Target, the fibronectin type I domain-containing protein of the abnormal cell migration protein 18-like kind from Spirurina (possibly a single domain of it): MPVGDFIYYCKIENGRCQKICVGCNFKNTSLYDGDRYYKDDTVFMCEVRPDKFSHKPVACIVRDKSGKIVERIVGCRWYQETNQSKVEQECVLENDKAIVKTLGCIFVYKGYDTLFLNPNTYTIWHQQVDGKAIGVLCRQSKNDSIPILETFNVEEITQKISGLRYDQPRG

Starting design, a 68-residue minibinder: HSDLTIIFTIQRLSDEEYNVKIVIKDKDGNVLAYTEDTYKAEDEGYIEVTAGGQEIPFDFQELISIFN

Structure prediction before any mutation:
Amino acid sequence: MPVGDFIYYCKIENGRCQKICVGCNFKNTSLYDGDRYYKDDTVFMCEVRPDKFSHKPVACIVRDKSGKIVERIVGCRWYQETNQSKVEQECVLENDKAIVKTLGCIFVYKGYDTLFLNPNTYTIWHQQVDGKAIGVLCRQSKNDSIPILETFNVEEITQKISGLRYDQPRG
Amino acid sequence: HSDLTIIFTIQRLSDEEYNVKIVIKDKDGNVLAYTEDTYKAEDEGYIEVTAGGQEIPFDFQELISIFN
């Protein structure tokens, strides 16, 4: 017998009904312990134990550019390609939901190691030996869940410091 | 003698505040100079880094203009 979000069995003992939770109710569908369902962008699991029962968020639902669904278990981190960047993401529990958080941008440029940038961080790398300078921005607006990786030429800054000789720290 | 690497890191903390870090390293990765401070978005002026006995000014508004 469904009662709100759960399904109960009436166990009669000494002429009294004891309600024992035996499952979960979701959109008029009976679910048992370990059964999973999708709601919004969260994978939920029906959890039924002798002393507790819940609709437990267990994974994030991630949709790629083509709409294909991938499940990401809570606590897992992954790299995600977008049209404009490569990002690192994590599935995190918040407010009884599993929510995808973007941790930052991943930048790979020949001659450099892989770089991680926090959102809204701009870094400029200048190497005087070959005169190469590159600016990298992990731009994220307040309304976007995924930042955009942008690269820039920064030759003007390079020219200001060309010819500098710096052999020792000044403190 | 000029095998230096200069790394600027500008982080927009909010609409009103930026953190600016400037690091100068030699070819072996040793840090030769370092400055880091937080600035208000409306601040005017230059961030100066001393390298080789010379102060090198970087216009703060120019550095953060990339975020606009």

The site centred on a target strand running from Asn120 towards His126. The binder's first strand paired with it through backbone hydrogen bonds, placing Phe8 against target Ile124 and Ile10 against target Tyr122. From the binder's helix, Ile66 and Phe67 also met that tyrosine and reached target Phe152 and Leu137, respectively. The binder's fifth strand lay against target Ile161 and Leu164, and its Asp15 formed a salt bridge with target Lys142.

All structures and outcomes described here were computed, and none was confirmed by experiment. Each variant was compared with the template, the best design up to that point, and all edits were made in the binder.

## Variant 1: Thr5→Pro

Thr5→Pro, early in the first strand, strengthened predicted binding and entered the template. Threonine had only grazed target His126 and Gln127, and proline held no stable contact. The binder shifted, however, giving up backbone bonds to target His126 and Gln128, while its Ile7, Thr9 and Arg12 made new contacts with target His126, Thr123 and Gln140, respectively. The benefit may have come from this repositioning.

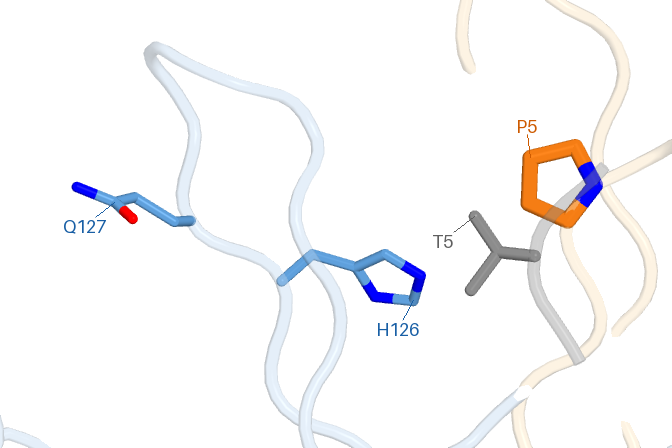
Thr5→Pro with target His126 and Gln127, showing the old side chain in gray, the new one in orange and target residues in blue. Each close-up shows one of several predicted models, with close polar atoms joined by dashes; some don't hold up in repeat predictions, and the text doesn't count them.

## Variant 2: Arg12→Ser

Arg12→Ser, at the other end of that strand, left predicted binding about the same. Serine lost arginine's side-chain contacts with target Asn120 and Gln140 but kept the backbone pairing with Asn120, suggesting that the long side chain was dispensable. The template kept arginine.

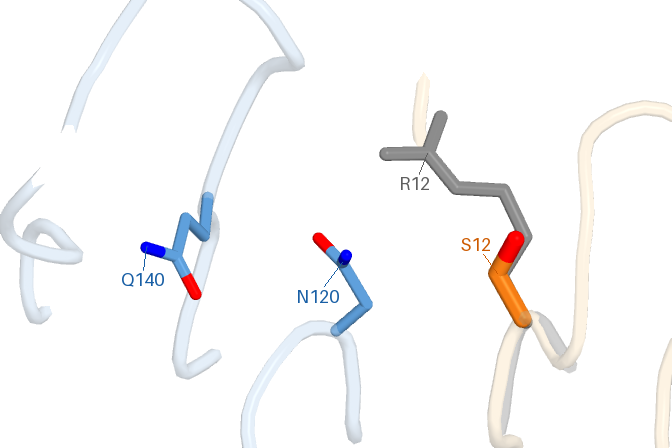
Arg12→Ser beside target Asn120 and Gln140.

## Variant 3: Ile10→Val

With Ile10→Val, in the first strand, the design was predicted to bind more tightly and became the template. Both residues paired with the backbone of target Tyr122 and rested against it. Elsewhere, binder Phe8 regained its backbone bond with target Ile124, the binder's Leu63 backbone bonded to target Tyr122, and binder Ile66 reached target Ile157. Valine keeps the β-branching that suits a strand but is a carbon smaller, which may have let strand and helix settle around the tyrosine.

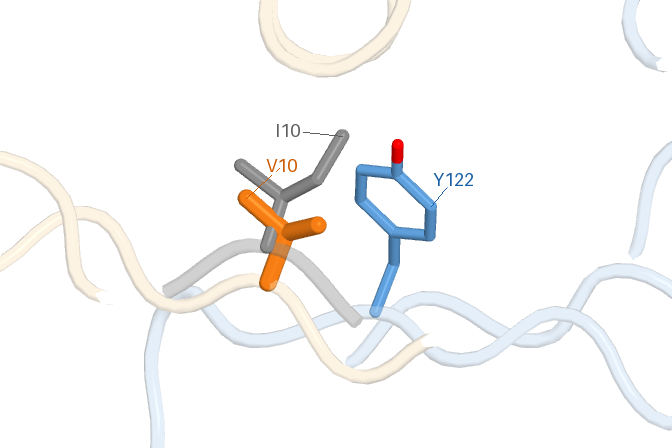
Ile10→Val next to target Tyr122.

## Variant 4: Ile7→Trp

Ile7→Trp made no appreciable difference to predicted binding and was not kept. This first-strand side chain traded contact with target Trp125 for contact with His126, to which the binder's Ile6 backbone also bonded. The large ring apparently found room without offering a net advantage.

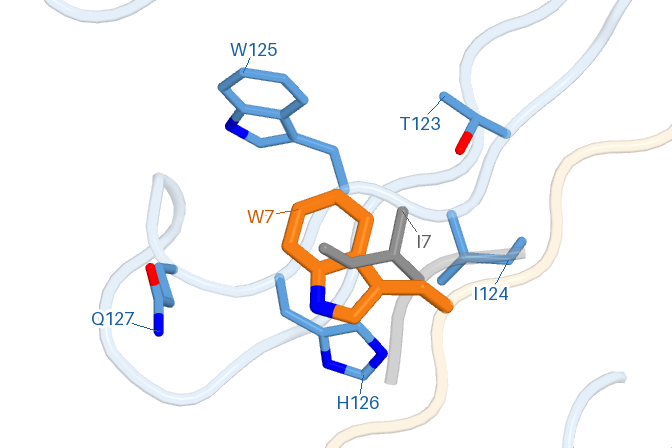
Ile7→Trp alongside target Thr123 through Gln127.

## Variant 5: Phe67→Leu

Predicted binding held steady after the helix edit Phe67→Leu, and the template stood. Leucine still touched target Asn120, Thr121 and Tyr122 and retained the backbone bond to target Arg139, but no longer reached Leu137. A smaller hydrophobic side chain seemed sufficient for this patch.

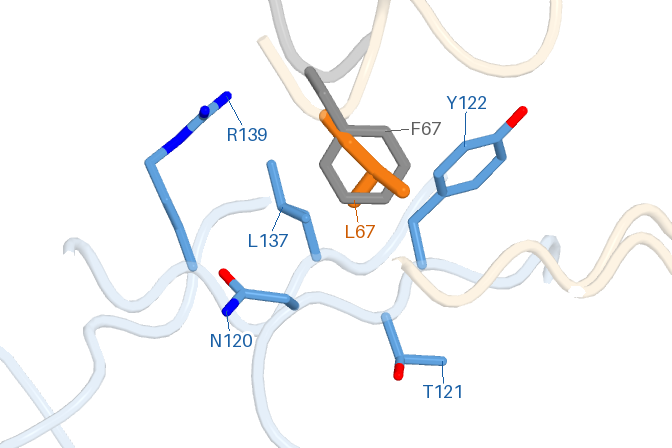
Phe67→Leu among target Asn120, Thr121, Tyr122, Leu137 and Arg139.

## Variant 6: Ser2→Leu and Phe67→Leu

The combination of Ser2→Leu and Phe67→Leu was predicted to bind about as tightly as the template and was set aside. Binder position 2, in the N-terminal loop, had no lasting target contact with either side chain. Leu67 kept target Thr121 and Tyr122 but lost Asn120, Leu137 and Arg139, which hinted that those contacts were secondary.

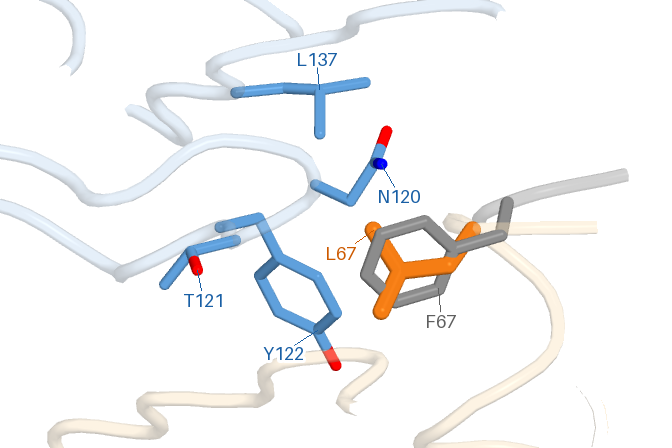
Phe67→Leu with target Asn120, Thr121, Tyr122 and Leu137.

## Variant 7: Asp59→Glu and Phe67→Leu

Asp59→Glu together with Phe67→Leu left predicted binding essentially unchanged, and neither was adopted. In the fifth strand, Asp59 had formed a backbone bond with target Ile161, whereas the longer glutamate lay against target Leu164. Leu67 lacked phenylalanine's contacts with target Leu137 and Arg139 but still covered Tyr122. The interface appeared able to absorb this rearrangement.

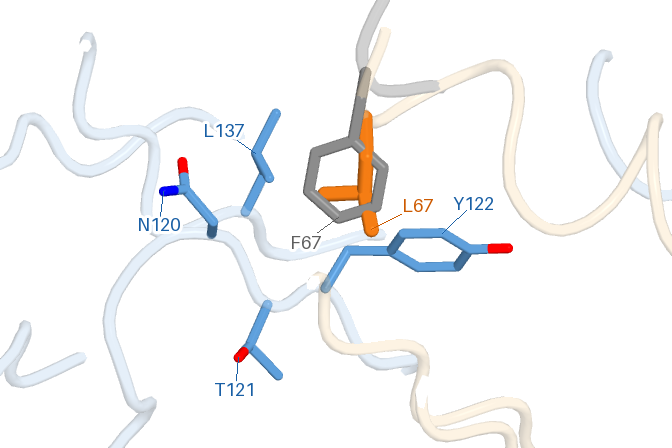
Phe67→Leu near target Asn120, Thr121, Tyr122 and Leu137.

## Variant 8: Phe58→Tyr

Phe58→Tyr, in the fifth strand, was neutral for predicted binding, so phenylalanine stayed. It had touched target Ile161 and Ser162, while tyrosine touched only the serine. The added hydroxyl gained no hydrogen bond to the target, which may be why it brought no benefit.

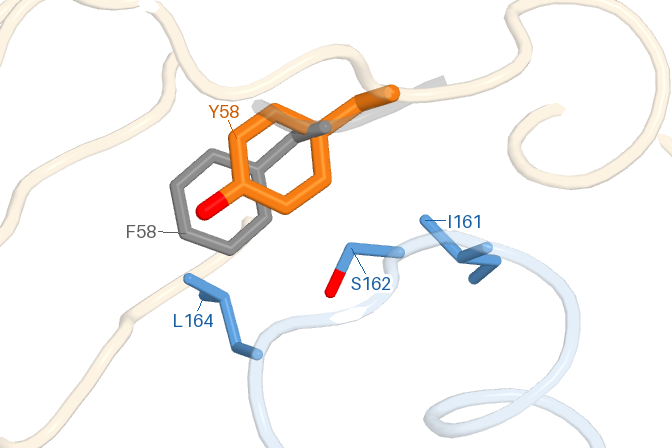
Phe58→Tyr beside target Ile161, Ser162 and Leu164.

## Variant 9: Lys27→Asn

Lys27→Asn had little effect on predicted binding and was not carried forward. Neither side chain at this loop position engaged the target steadily, so removing the positive charge presumably mattered little to the interface.

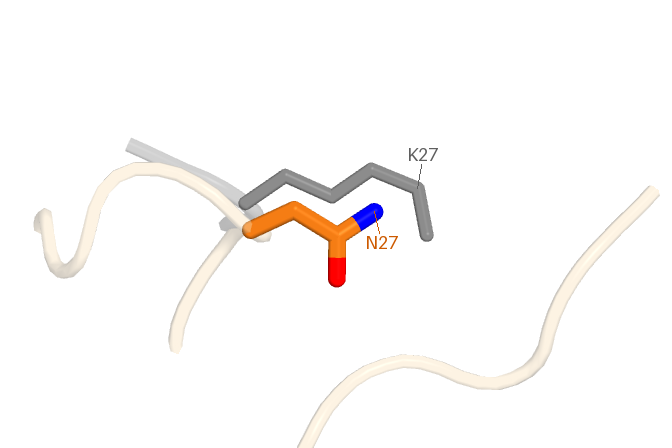
Lys27→Asn, with the old binder laid onto the new pose and no target residue near enough to draw.

## Variant 10: Ser2→Leu and Pro5→Thr

With Ser2→Leu and the reversion Pro5→Thr, predicted binding was comparable to that of the template, which remained in place. Leu2 brushed target Val129, and Thr5 exchanged proline's packing against target Gln128 for light contact with His126 and Gln127. Backbone bonds from binder Leu4 and Ile6 to target Gln128 and His126 returned, yet the longer strand pairing brought no evident advantage.

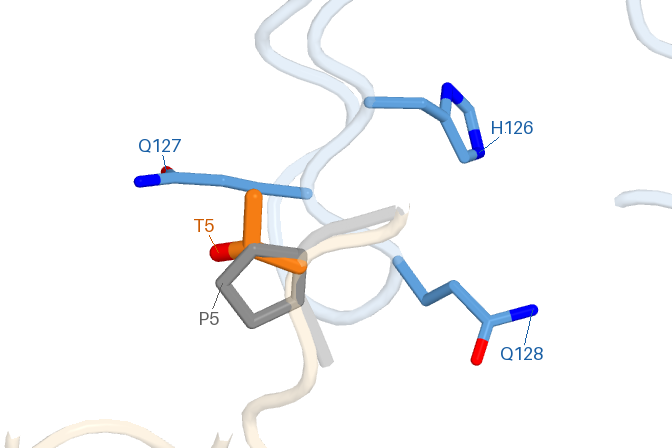
Pro5→Thr with target His126, Gln127 and Gln128.

## Variant 11: Leu63→Glu and Ile66→Ala

Leu63→Glu and Ile66→Ala, both in the helix, made predicted binding far weaker and were rejected. In the template, Leu63 lay against target Ile161, and Ile66 against target Tyr122, Phe152 and Ile157. The variant could not be placed reliably, so its contacts were unknown. Bringing a charge to this hydrophobic surface while shrinking a side chain that covered it probably disrupted the packing, although the two effects could not be separated.

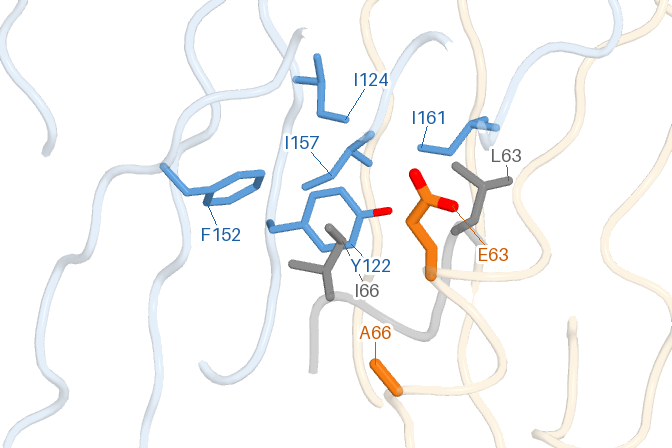
Leu63→Glu and Ile66→Ala laid onto the template's pose, with target Tyr122, Ile124, Phe152, Ile157 and Ile161.

## Variant 12: Val10→Trp

The Val10→Trp variant was predicted to bind much more weakly and was discarded. Valine had sat against target Tyr122 within the paired strands, and no trustworthy arrangement emerged with tryptophan. Together with the advantage of valine over isoleucine, this suggested a confined space that could not admit an indole ring.

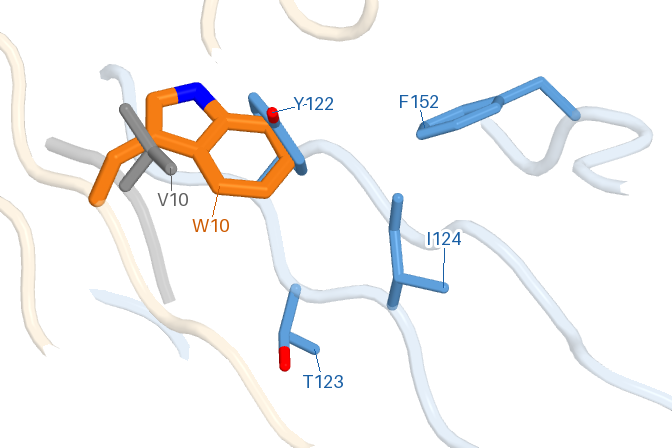
Val10→Trp laid onto the template's pose, with target Tyr122, Thr123, Ile124 and Phe152.

## Variant 13: Gln11→Ile

Gln11→Ile left predicted binding much as it was, and the template retained glutamine. Both side chains rested on target Thr121, so this first-strand position seemed to accept either a polar or a hydrophobic residue.

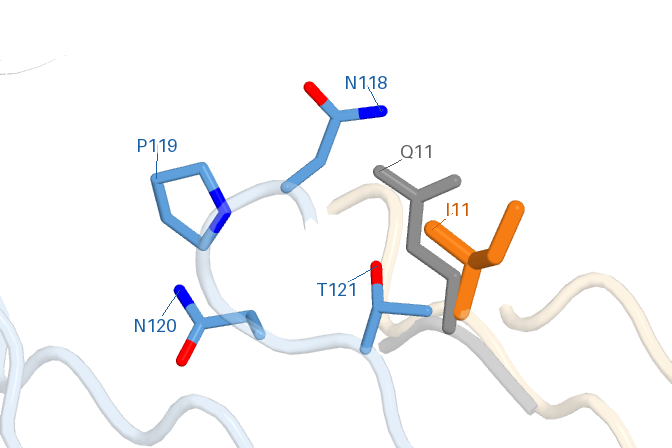
Gln11→Ile near target Asn118, Pro119, Asn120 and Thr121.

## Variant 14: Pro5→Thr and Ile56→Phe

Pro5→Thr combined with Ile56→Phe gave stronger predicted binding, and both edits passed into the template. Thr5 lay against target His126, where proline had met Gln128. In the fifth strand, Ile56 had only skimmed target Ser162 and Leu164, and phenylalanine made no persistent contact. The neutral result of variant 10, which also restored threonine, hinted at a role for Phe56, but that edit was never tested alone and the contacts did not explain the gain.

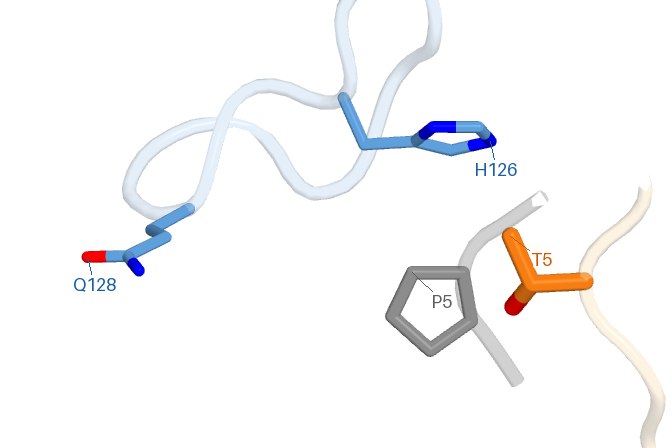
Pro5→Thr beside target His126 and Gln128.

## Variant 15: Val10→Ile and Asp59→Asn

Predicted binding was far weaker with Val10→Ile and Asp59→Asn, and neither was retained. The edited positions kept their backbone bonds and packing with target Tyr122 and Ile161, respectively. Elsewhere, backbone pairing with target His126 and Gln128 returned, while binder Thr5, Thr9 and Arg12 lost their packing against target His126, Thr123 and Asn120. Extra bulk at position 10 may have unsettled the strand, in keeping with variant 3, but the loss of charge at position 59 could also have contributed.

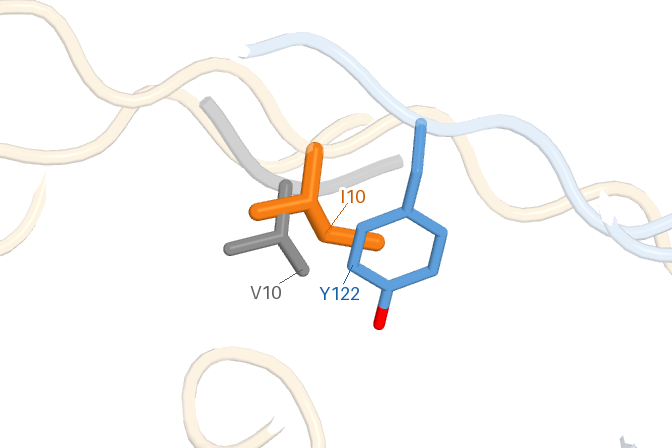
Val10→Ile next to target Tyr122.

## Variant 16: Glu55→Leu

Glu55→Leu, in the fifth strand, did not noticeably alter predicted binding and was left out. Glutamate had no stable target contact, and leucine only grazed target Leu164, probably too lightly for its hydrophobicity to help.

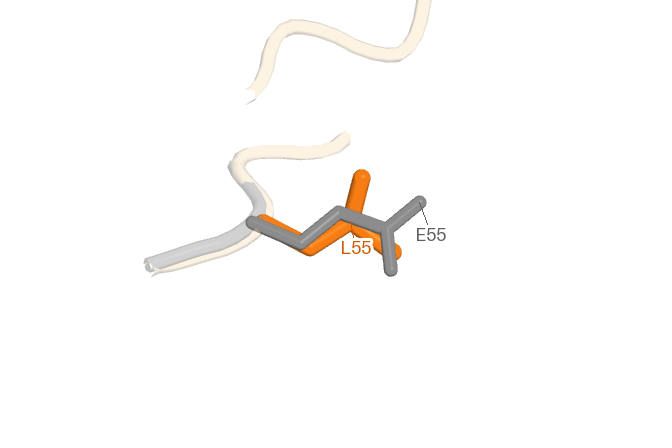
Glu55→Leu, with no target residue close enough to be drawn.

## Variant 17: Arg12→Pro

Arg12→Pro weakened predicted binding, so the template kept arginine. Proline still touched target Asn120 but lost the backbone pairing with it, and the salt bridge from binder Asp15 to target Lys142 also disappeared. Proline lacks an amide hydrogen and restricts backbone geometry. Because serine had preserved the pairing at no apparent cost, the penalty more likely arose from the backbone than from removing arginine's side chain.

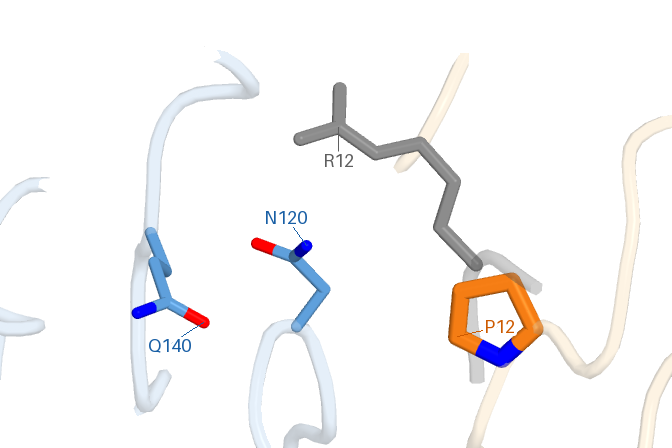
Arg12→Pro beside target Asn120 and Gln140.

## The best design and the target's preferences

The best design was variant 14: HSDLTIIFTVQRLSDEEYNVKIVIKDKDGNVLAYTEDTYKAEDEGYIEVTAGGQEFPFDFQELISIFN

It differed from the start by Ile10→Val and Ile56→Phe, position 5 having returned to threonine. It was predicted to bind far more tightly than the starting design, with a confidently modelled interface.

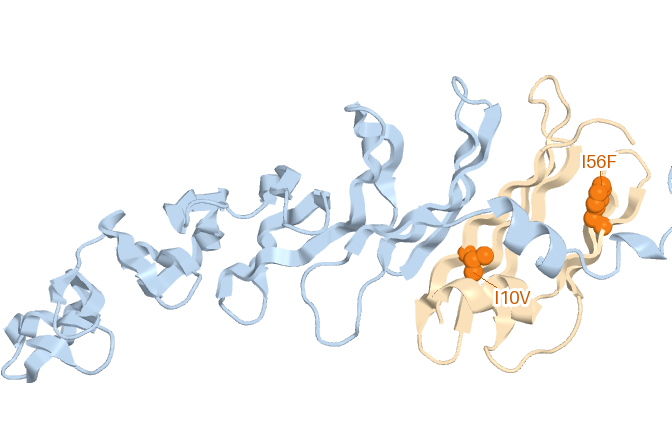
The whole final complex, with the target in pale blue, the binder in pale orange and the side chains changed by Ile10→Val and Ile56→Phe as orange spheres.

The predictions favored a binder strand whose positions 8, 10 and 12 paired with the backbone of target Ile124, Tyr122 and Asn120. Position 10 did best with small, β-branched valine, while position 12 accepted arginine or serine, both of which preserved the pairing. Binder Phe8, against target Ile124 and Ile161, and Asp15, opposite target Lys142, also belonged to the interface but were never varied.

Alongside the strand, the predictions favored hydrophobic helix residues, with binder Leu63 and Ile66 covering target Tyr122, Phe152, Ile157 and Ile161, and either phenylalanine or leucine at position 67. Near target Ile161, binder position 58 accepted phenylalanine or tyrosine, and an acidic residue was the safer choice at 59. Phe56 accompanied a gain without a clear role, and the edits tried at positions 2, 7, 11, 27 and 55 made little difference. The changes to avoid, as modelled, were bulk at position 10, proline at 12, the pairing of Ile10 with Asn59, and a charge at 63 combined with a shortened side chain at 66.